# Exploring a minibinder's interface with ketosteroid isomerase

The target is a bacterial ketosteroid isomerase. Its site spans helices, strands and loops, mixing nonpolar side chains with charged groups.

Target sequence: MTNLEKSTTLLKQAYAAFNARDMEGALSTMHADVEWPNGMEGGTVHGHEGVREYWTRQWGMINPHVGPVSFELDSSGSVVVGVHQVVRDLSGKILLDRMVQHVYSVKEGLIQSMTIRD

Starting binder, a helical protein of 69 residues: DDEAESEEELWAELREIRAAAEEIRRNGASPKERRDLFREMVEFSERARNPELQKRLLRLFKEVFGFPV

Folding the sequences together gives this model.
């Protein structure tokens, strides 16, 4: 199985857990010292506790959904994911509906970092 | 009068939200300031039933905030 195939399986698991609000399932795809972007407040959060705190605040204000539609390796070995992102408020109104890219560093079968690219 | 908001008041509030967003773009903001604006915009969306207000708010969301994951 190729490295891209392994990373795709891992990342699909991560997106499915996030969309299901399965906090611990999503965190289990990440290294303990993961670097994760804080798209709501700026900057990055660090580690499982940082991500947990950020997602808890996020899910208390909005209902995001992130649908991966493509997976590619770039020249540096990062995994570039094409994502259809829909964010609704808690009443269900769409606040955002767009395509974005998520760029992952995957190390030893776990997510080490992610960055968001337009 | 009491809790009812006129359309004029809603448009004025949207203008203030836009100004705050533009200030953040120009000068940056702390994580708390960005979170507070984000929350304010979400809460405004619940009150802004006029489709044109909703459309303008959505555009502002796209311009200022990307990407809560």
């Amino acid at each position: 199985m190729t490295n891209l195939e392994k990373s795709t399986t891992l990342l699909k698991q991560a997106y499915a857990a996030f969309n299901a609000r399965d906090m611990e399932g999503a965190l289990s795809t990440m290294h303990a010292d993961v670097e994760w972007p804080n798209g709501m407040e700026g900057g990055t959060v660090h580690g499982h506790e940082g991500v947990r705190e950020y997602w808890t605040r996020q899910w208390g204000m909005i209902n995001p959904h992130v649908g991966p539609v493509s997976f590619e390796l770039d020249s540096s070995g990062s995994v570039v994911v094409g994502v259809h992102q829909v964010v609704r408020d808690l009443s269900g109104k769409i606040l955002l509906d767009r395509m974005v890219q998520h760029v992952y560093s995957v190390k030893e079968g776990l997510i080490q970092s992610m960055t968001i690219r337009d | 009068d009491d809790e009812a908001e006129s359309e004029e008041e809603l448009w004025a509030e949207l203008r203030e939200i836009r100004a705050a967003a533009e200030e953040i773009r120009r000068n940056g903001a702390s994580p708390k300031e960005r979170r507070d604006l984000f929350r304010e915009m979400v809460e405004f969306s619940e009150r802004a039933r006029n489709p044109e207000l909703q459309k303008r708010l959505l555009r502002l969301f796209k311009e200022v905030f990307g990407f809560p994951v």

All structures and binding effects here are computed, and none is measured. Each step makes replacements in the parent sequence, the best design so far, and only improvements are carried forward.

## Step 1

Q: With R to W at position 39 and F to Y at position 67, is predicted binding stronger or weaker?

A: Weaker. Binder R39, in helix 2, rests against target M61, while binder F67, in the terminal loop, only grazes the site. The variant has no reliable placement on the target, so its contacts cannot explain the loss.

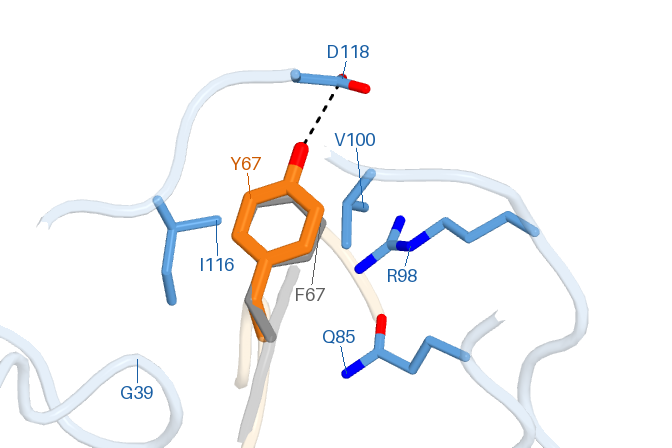
F to Y at position 67 near target R98, I116 and D118, with the old side chain gray, the new one orange and target residues blue. These views use one predicted model apiece and draw its polar contacts as dashes; some don't hold up in repeat predictions, and the text doesn't count them.

## Step 2

Q: With R to V at position 35 and E to K at position 46, is binding tightened or loosened?

A: Loosened, the prediction suggests. In helix 2, binder R35 forms a salt bridge with target E41, and binder E46 sits near the similarly negative target D89. Losing the bridge may outweigh any relief of repulsion, but the variant's placement is uncertain.

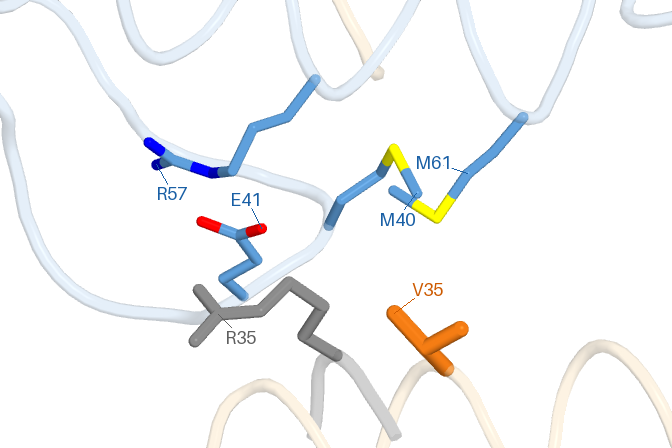
R to V at position 35, beside target E41 and R57.

## Step 3

Q: Do P to G at position 31 and V to A at position 42 improve binding?

A: No, predicted binding worsens. Both original helix 2 residues touch the target only lightly, and no dependable complex emerges for the variant. Glycine may loosen the helix, or alanine may leave a gap near target I62 and L95.

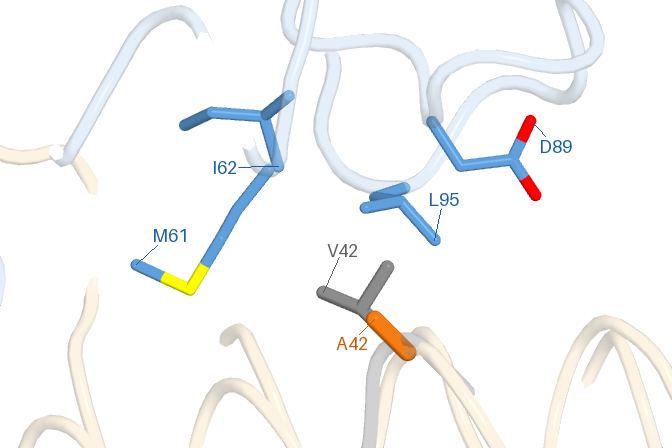
V to A at position 42, overlaid on the parent's pose near target M61, I62, D89 and L95.

## Step 4

Q: Which word fits binding after R to H at position 34 and R to D at position 35: stronger or weaker?

A: Weaker, as modelled. Both helix 2 arginines lie against target E41. The new contacts are uncertain, but removing positive charges and adding a negative one plausibly suits this glutamate poorly.

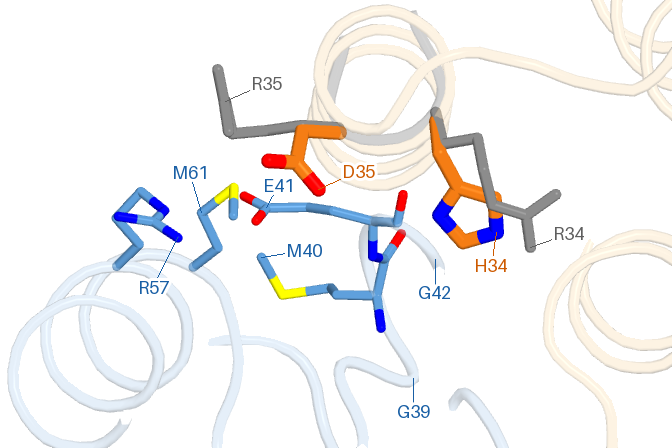
R to H at position 34 and R to D at position 35, overlaid on the parent's pose near target E41, G42 and R57.

## Step 5

Q: Do P to K at position 31 and R to K at position 35 tighten or loosen binding?

A: They are predicted to loosen it, leaving no trustworthy arrangement. Lysine keeps the charge that pairs with target E41, so either arginine's shape matters or losing the binder's proline is costly.

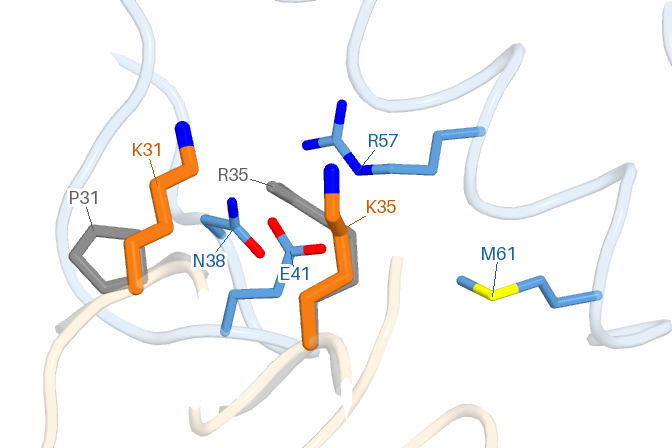
P to K at position 31 and R to K at position 35, near target E41 and R57.

## Step 6

Q: Is binding improved by P to H at position 31 and R to Q at position 34?

A: No, it is computed to be worse. Binder R34 lies along target E41 and G42, and glutamine lacks its charge. The variant cannot be placed reliably, and neither replacement can be singled out.

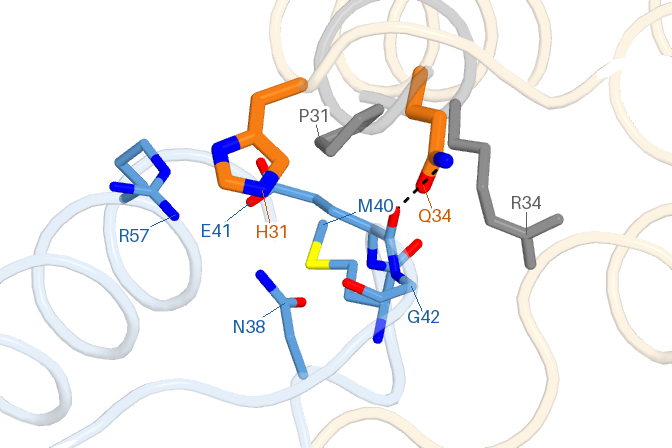
P to H at position 31 and R to Q at position 34, near target E41 and G42.

## Step 7

Q: Is binding stronger or weaker with V to N at position 42?

A: Weaker, in the prediction. Binder V42 brushes target M61, I62, D89 and L95. Asparagine's contacts are unresolved, but these mostly nonpolar surroundings probably offer its amide little compensation for shedding water.

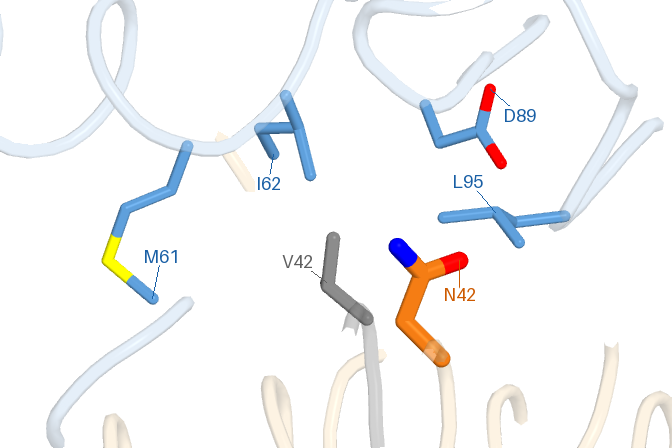
V to N at position 42, among target M61, I62, D89 and L95.

## Step 8

Q: With R to W at position 39 alone, is binding tightened or loosened?

A: Loosened, by the look of the model, so this part of step 1 is harmful by itself. No convincing complex forms; the rigid ring may fit against target M61 less readily than flexible arginine.

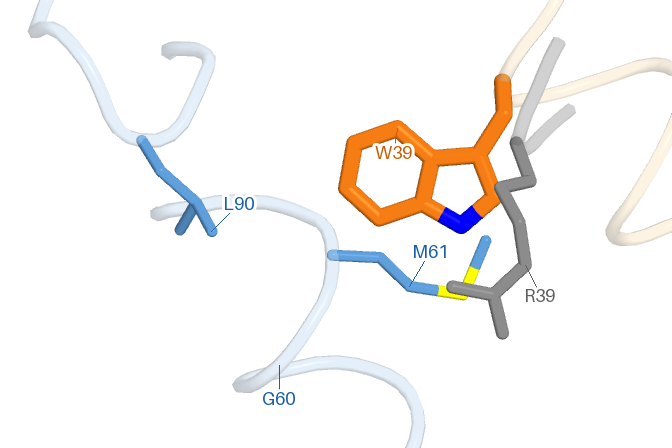
R to W at position 39, near target G60, M61 and L90.

## Step 9

Q: Do E to M at position 46 and F to H at position 67 improve binding?

A: Yes, predicted binding improves greatly, and both enter the parent sequence. Binder M46 packs against target D89, where glutamate brought a like charge. Binder H67 turns phenylalanine's glancing contact into packing with target I116 and a hydrogen bond to target D118. Relieved repulsion and the new polar pairing may both help, though their shares are unknown.

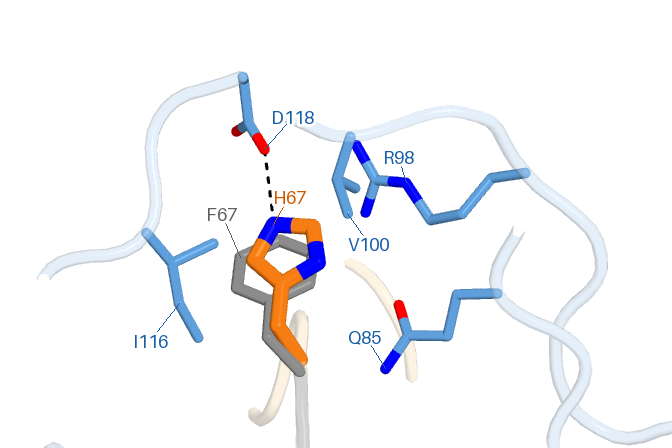
F to H at position 67, near target R98, I116 and D118.

## Step 10

Q: Do F to D at position 38 and R to Y at position 39 make binding stronger or weaker?

A: Much weaker, as computed. Binder F38, in helix 2, covers target M40, M61 and I62, with binder R39 alongside. The variant has no reliable placement, but a carboxylate is probably a poor match for that greasy patch, and tyrosine may add to the cost.

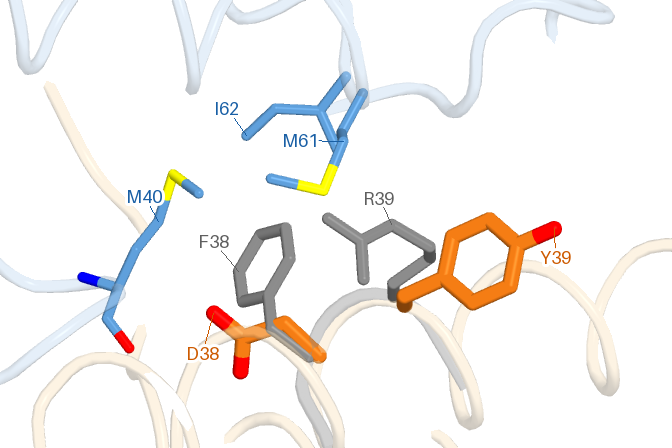
F to D at position 38 and R to Y at position 39, overlaid on the parent's pose beside target M40, M61 and I62.

## Step 11

Q: Does P to D at position 68 tighten or loosen binding?

A: It loosens modelled binding. This binder loop position trades packing with target I62 and a backbone hydrogen bond to target Q85 for packing and backbone bonding with target G39. Other contacts appear too, yet they may not repay the cost of bringing a charge near nonpolar surface.

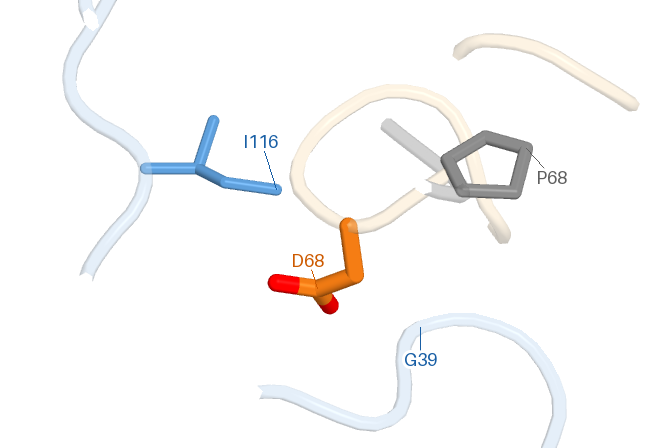
P to D at position 68 near target G39 and I116, with the old binder overlaid on the new pose.

## Step 12

Q: Does L to Q at position 58 improve binding?

A: Yes, by a large predicted margin, and it joins the parent sequence. In helix 3, glutamine preserves leucine's packing against target L95 and adds a hydrogen bond to the backbone of target I94. Binder S45 also gains contacts with target D89 and L95. Glutamine seems to suit a spot where nonpolar surface borders accessible backbone.

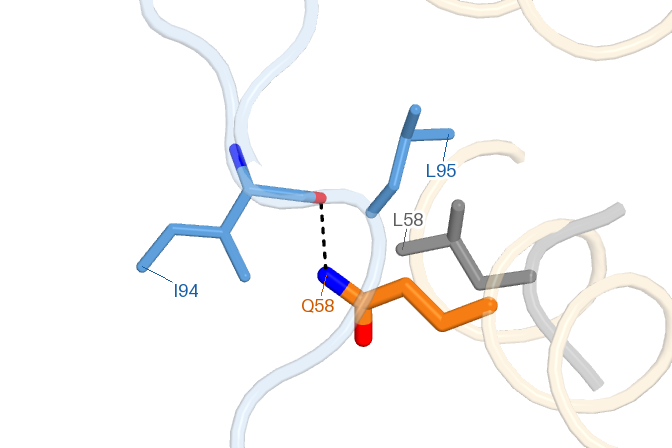
L to Q at position 58, beside target I94 and L95.

## Step 13

Q: With P to G at position 31 and F to L at position 38, is binding stronger or weaker?

A: Neither; the predictions are about equal. Glycine largely gives up contact with target E41, while leucine keeps target M40 and M61 but loses I62. New hydrogen bonds from binder R34 to the target backbone at G39 and M40 may compensate.

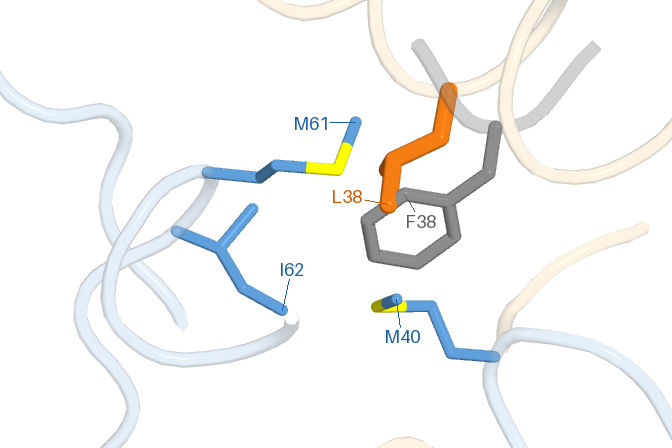
F to L at position 38, beside target M40, M61 and I62.

## Step 14

Q: With A to P at position 4, is binding tightened or loosened?

A: Seemingly neither, in the model. This binder loop position makes no lasting target contact before or after. Elsewhere, binder H67 loses a hydrogen bond to target R98 at no evident cost.

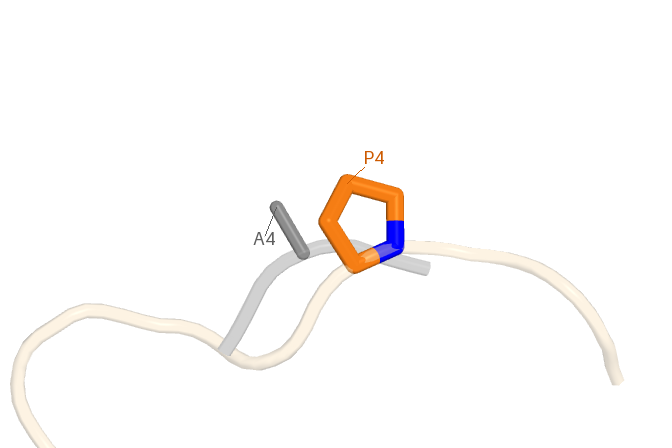
A to P at position 4, with no target residue close enough to draw.

## Step 15

Q: Do F to H at position 61 and P to Y at position 68 improve binding?

A: No, predicted binding is far worse. Binder F61, in helix 3, presses against target L95 and L96, whereas histidine hardly reaches L95. Tyrosine finds new nonpolar contacts, but the backbone bond from position 68 to target Q85 disappears. Lost hydrophobic packing, a displaced loop or both could be responsible.

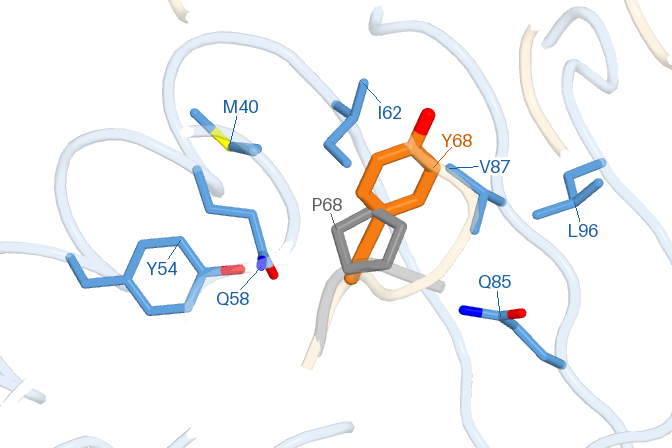
P to Y at position 68, near target M40, I62, Q85, V87 and L96.

## Step 16

Q: Which describes binding with R to D at position 47: stronger or weaker?

A: Neither; it is computed to be about equal. Either helix 2 residue merely skims target K93, which probably explains why reversing the charge matters so little.

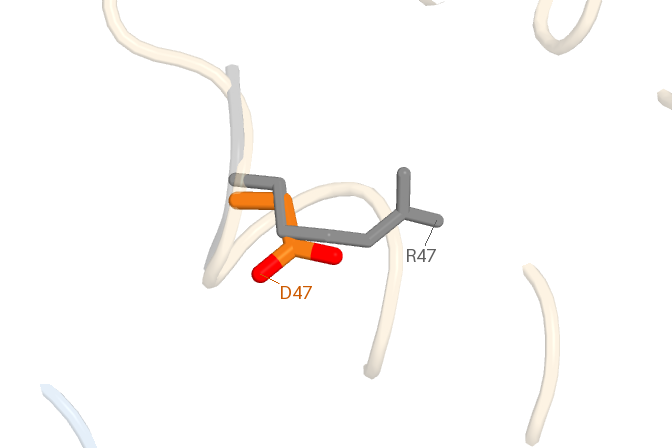
R to D at position 47, with no target residue within drawing range.

## Step 17

Q: Do R to A at position 39 and L to F at position 57 tighten or loosen binding?

A: They loosen it sharply, the model suggests. Alanine nearly loses arginine's contact with target M61, while phenylalanine in helix 3 meets target L95 as leucine does. Binder P31 and S45 also lose packing, hinting that the shorter side chain or the bulkier one unsettles helix 2.

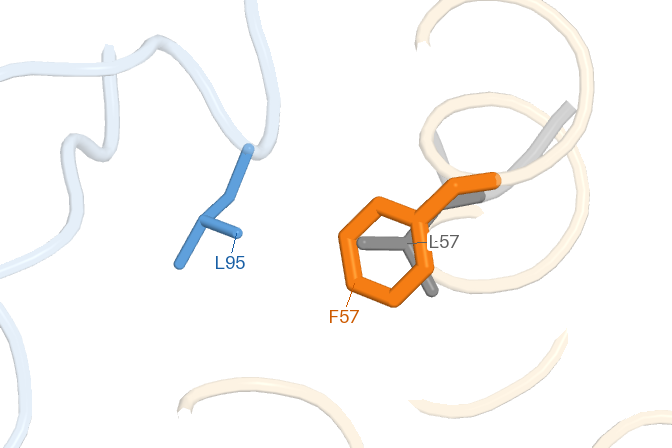
L to F at position 57, beside target L95.

## Step 18

Q: Do K to R at position 62 and P to I at position 68 improve binding?

A: Yes, predicted binding improves, and both are kept. In helix 3, arginine retains lysine's contacts with target L96 and the like-charged R98. Isoleucine exchanges target I62 for target M40 and Q58, preserving the backbone bond to target Q85, and binder G66 gains a backbone bond to target R98. A better-fitting loop is plausible, but neither replacement is tested alone.

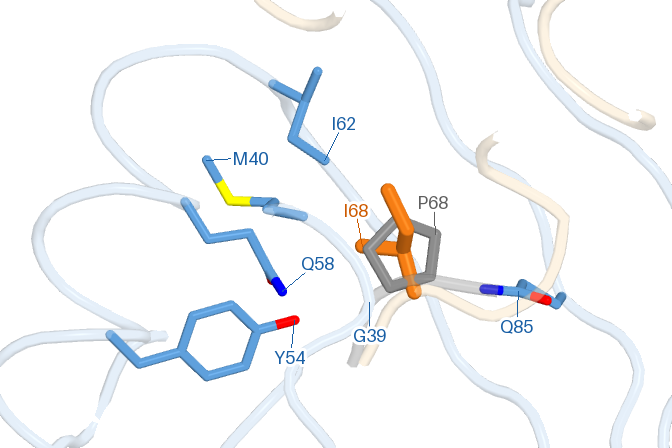
P to I at position 68, near target G39, M40, Q58 and Q85.

## What this target wants

The best design comes from step 18 and carries M46, Q58, R62, H67 and I68. Its interface is confidently modelled, and its predicted binding is far better than the starting design's.

Final sequence: DDEAESEEELWAELREIRAAAEEIRRNGASPKERRDLFREMVEFSMRARNPELQKRLQRLFREVFGHIV

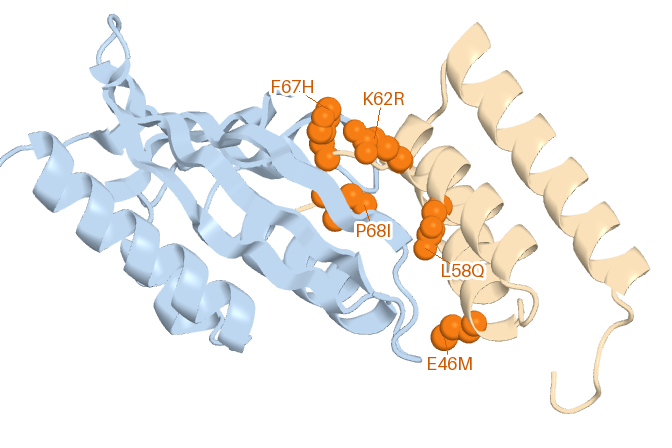
The final complex, with the target pale blue, the binder pale orange and side chains that differ from the start as orange spheres.

Along binder helix 2, the predictions favor arginines at positions 34 and 35 beside target E41, and another at 39 against target M61. Nonpolar side chains at 38 and 42 suit the patch formed by target M40, M61 and I62, and uncharged methionine at 46 appears to suit target D89.

In helix 3, the clearest single gain is glutamine at 58, which combines packing with a hydrogen bond to the target backbone. Nearby, binder F61 covers target L95 and L96. The favored terminal loop has a hydrogen-bonding histidine at 67 facing target D118, a nonpolar residue at 68 whose backbone reaches target Q85, and V69, never varied here, tucked against target F18, W36, V66 and H102.

The predictions argue against tryptophan at binder position 39, asparagine at 42 and aspartate at 68. Paired replacements also cast doubt on a charge at 38, alanine at 39 and histidine at 61, while the peripheral positions 4 and 47 tolerate the changes tried.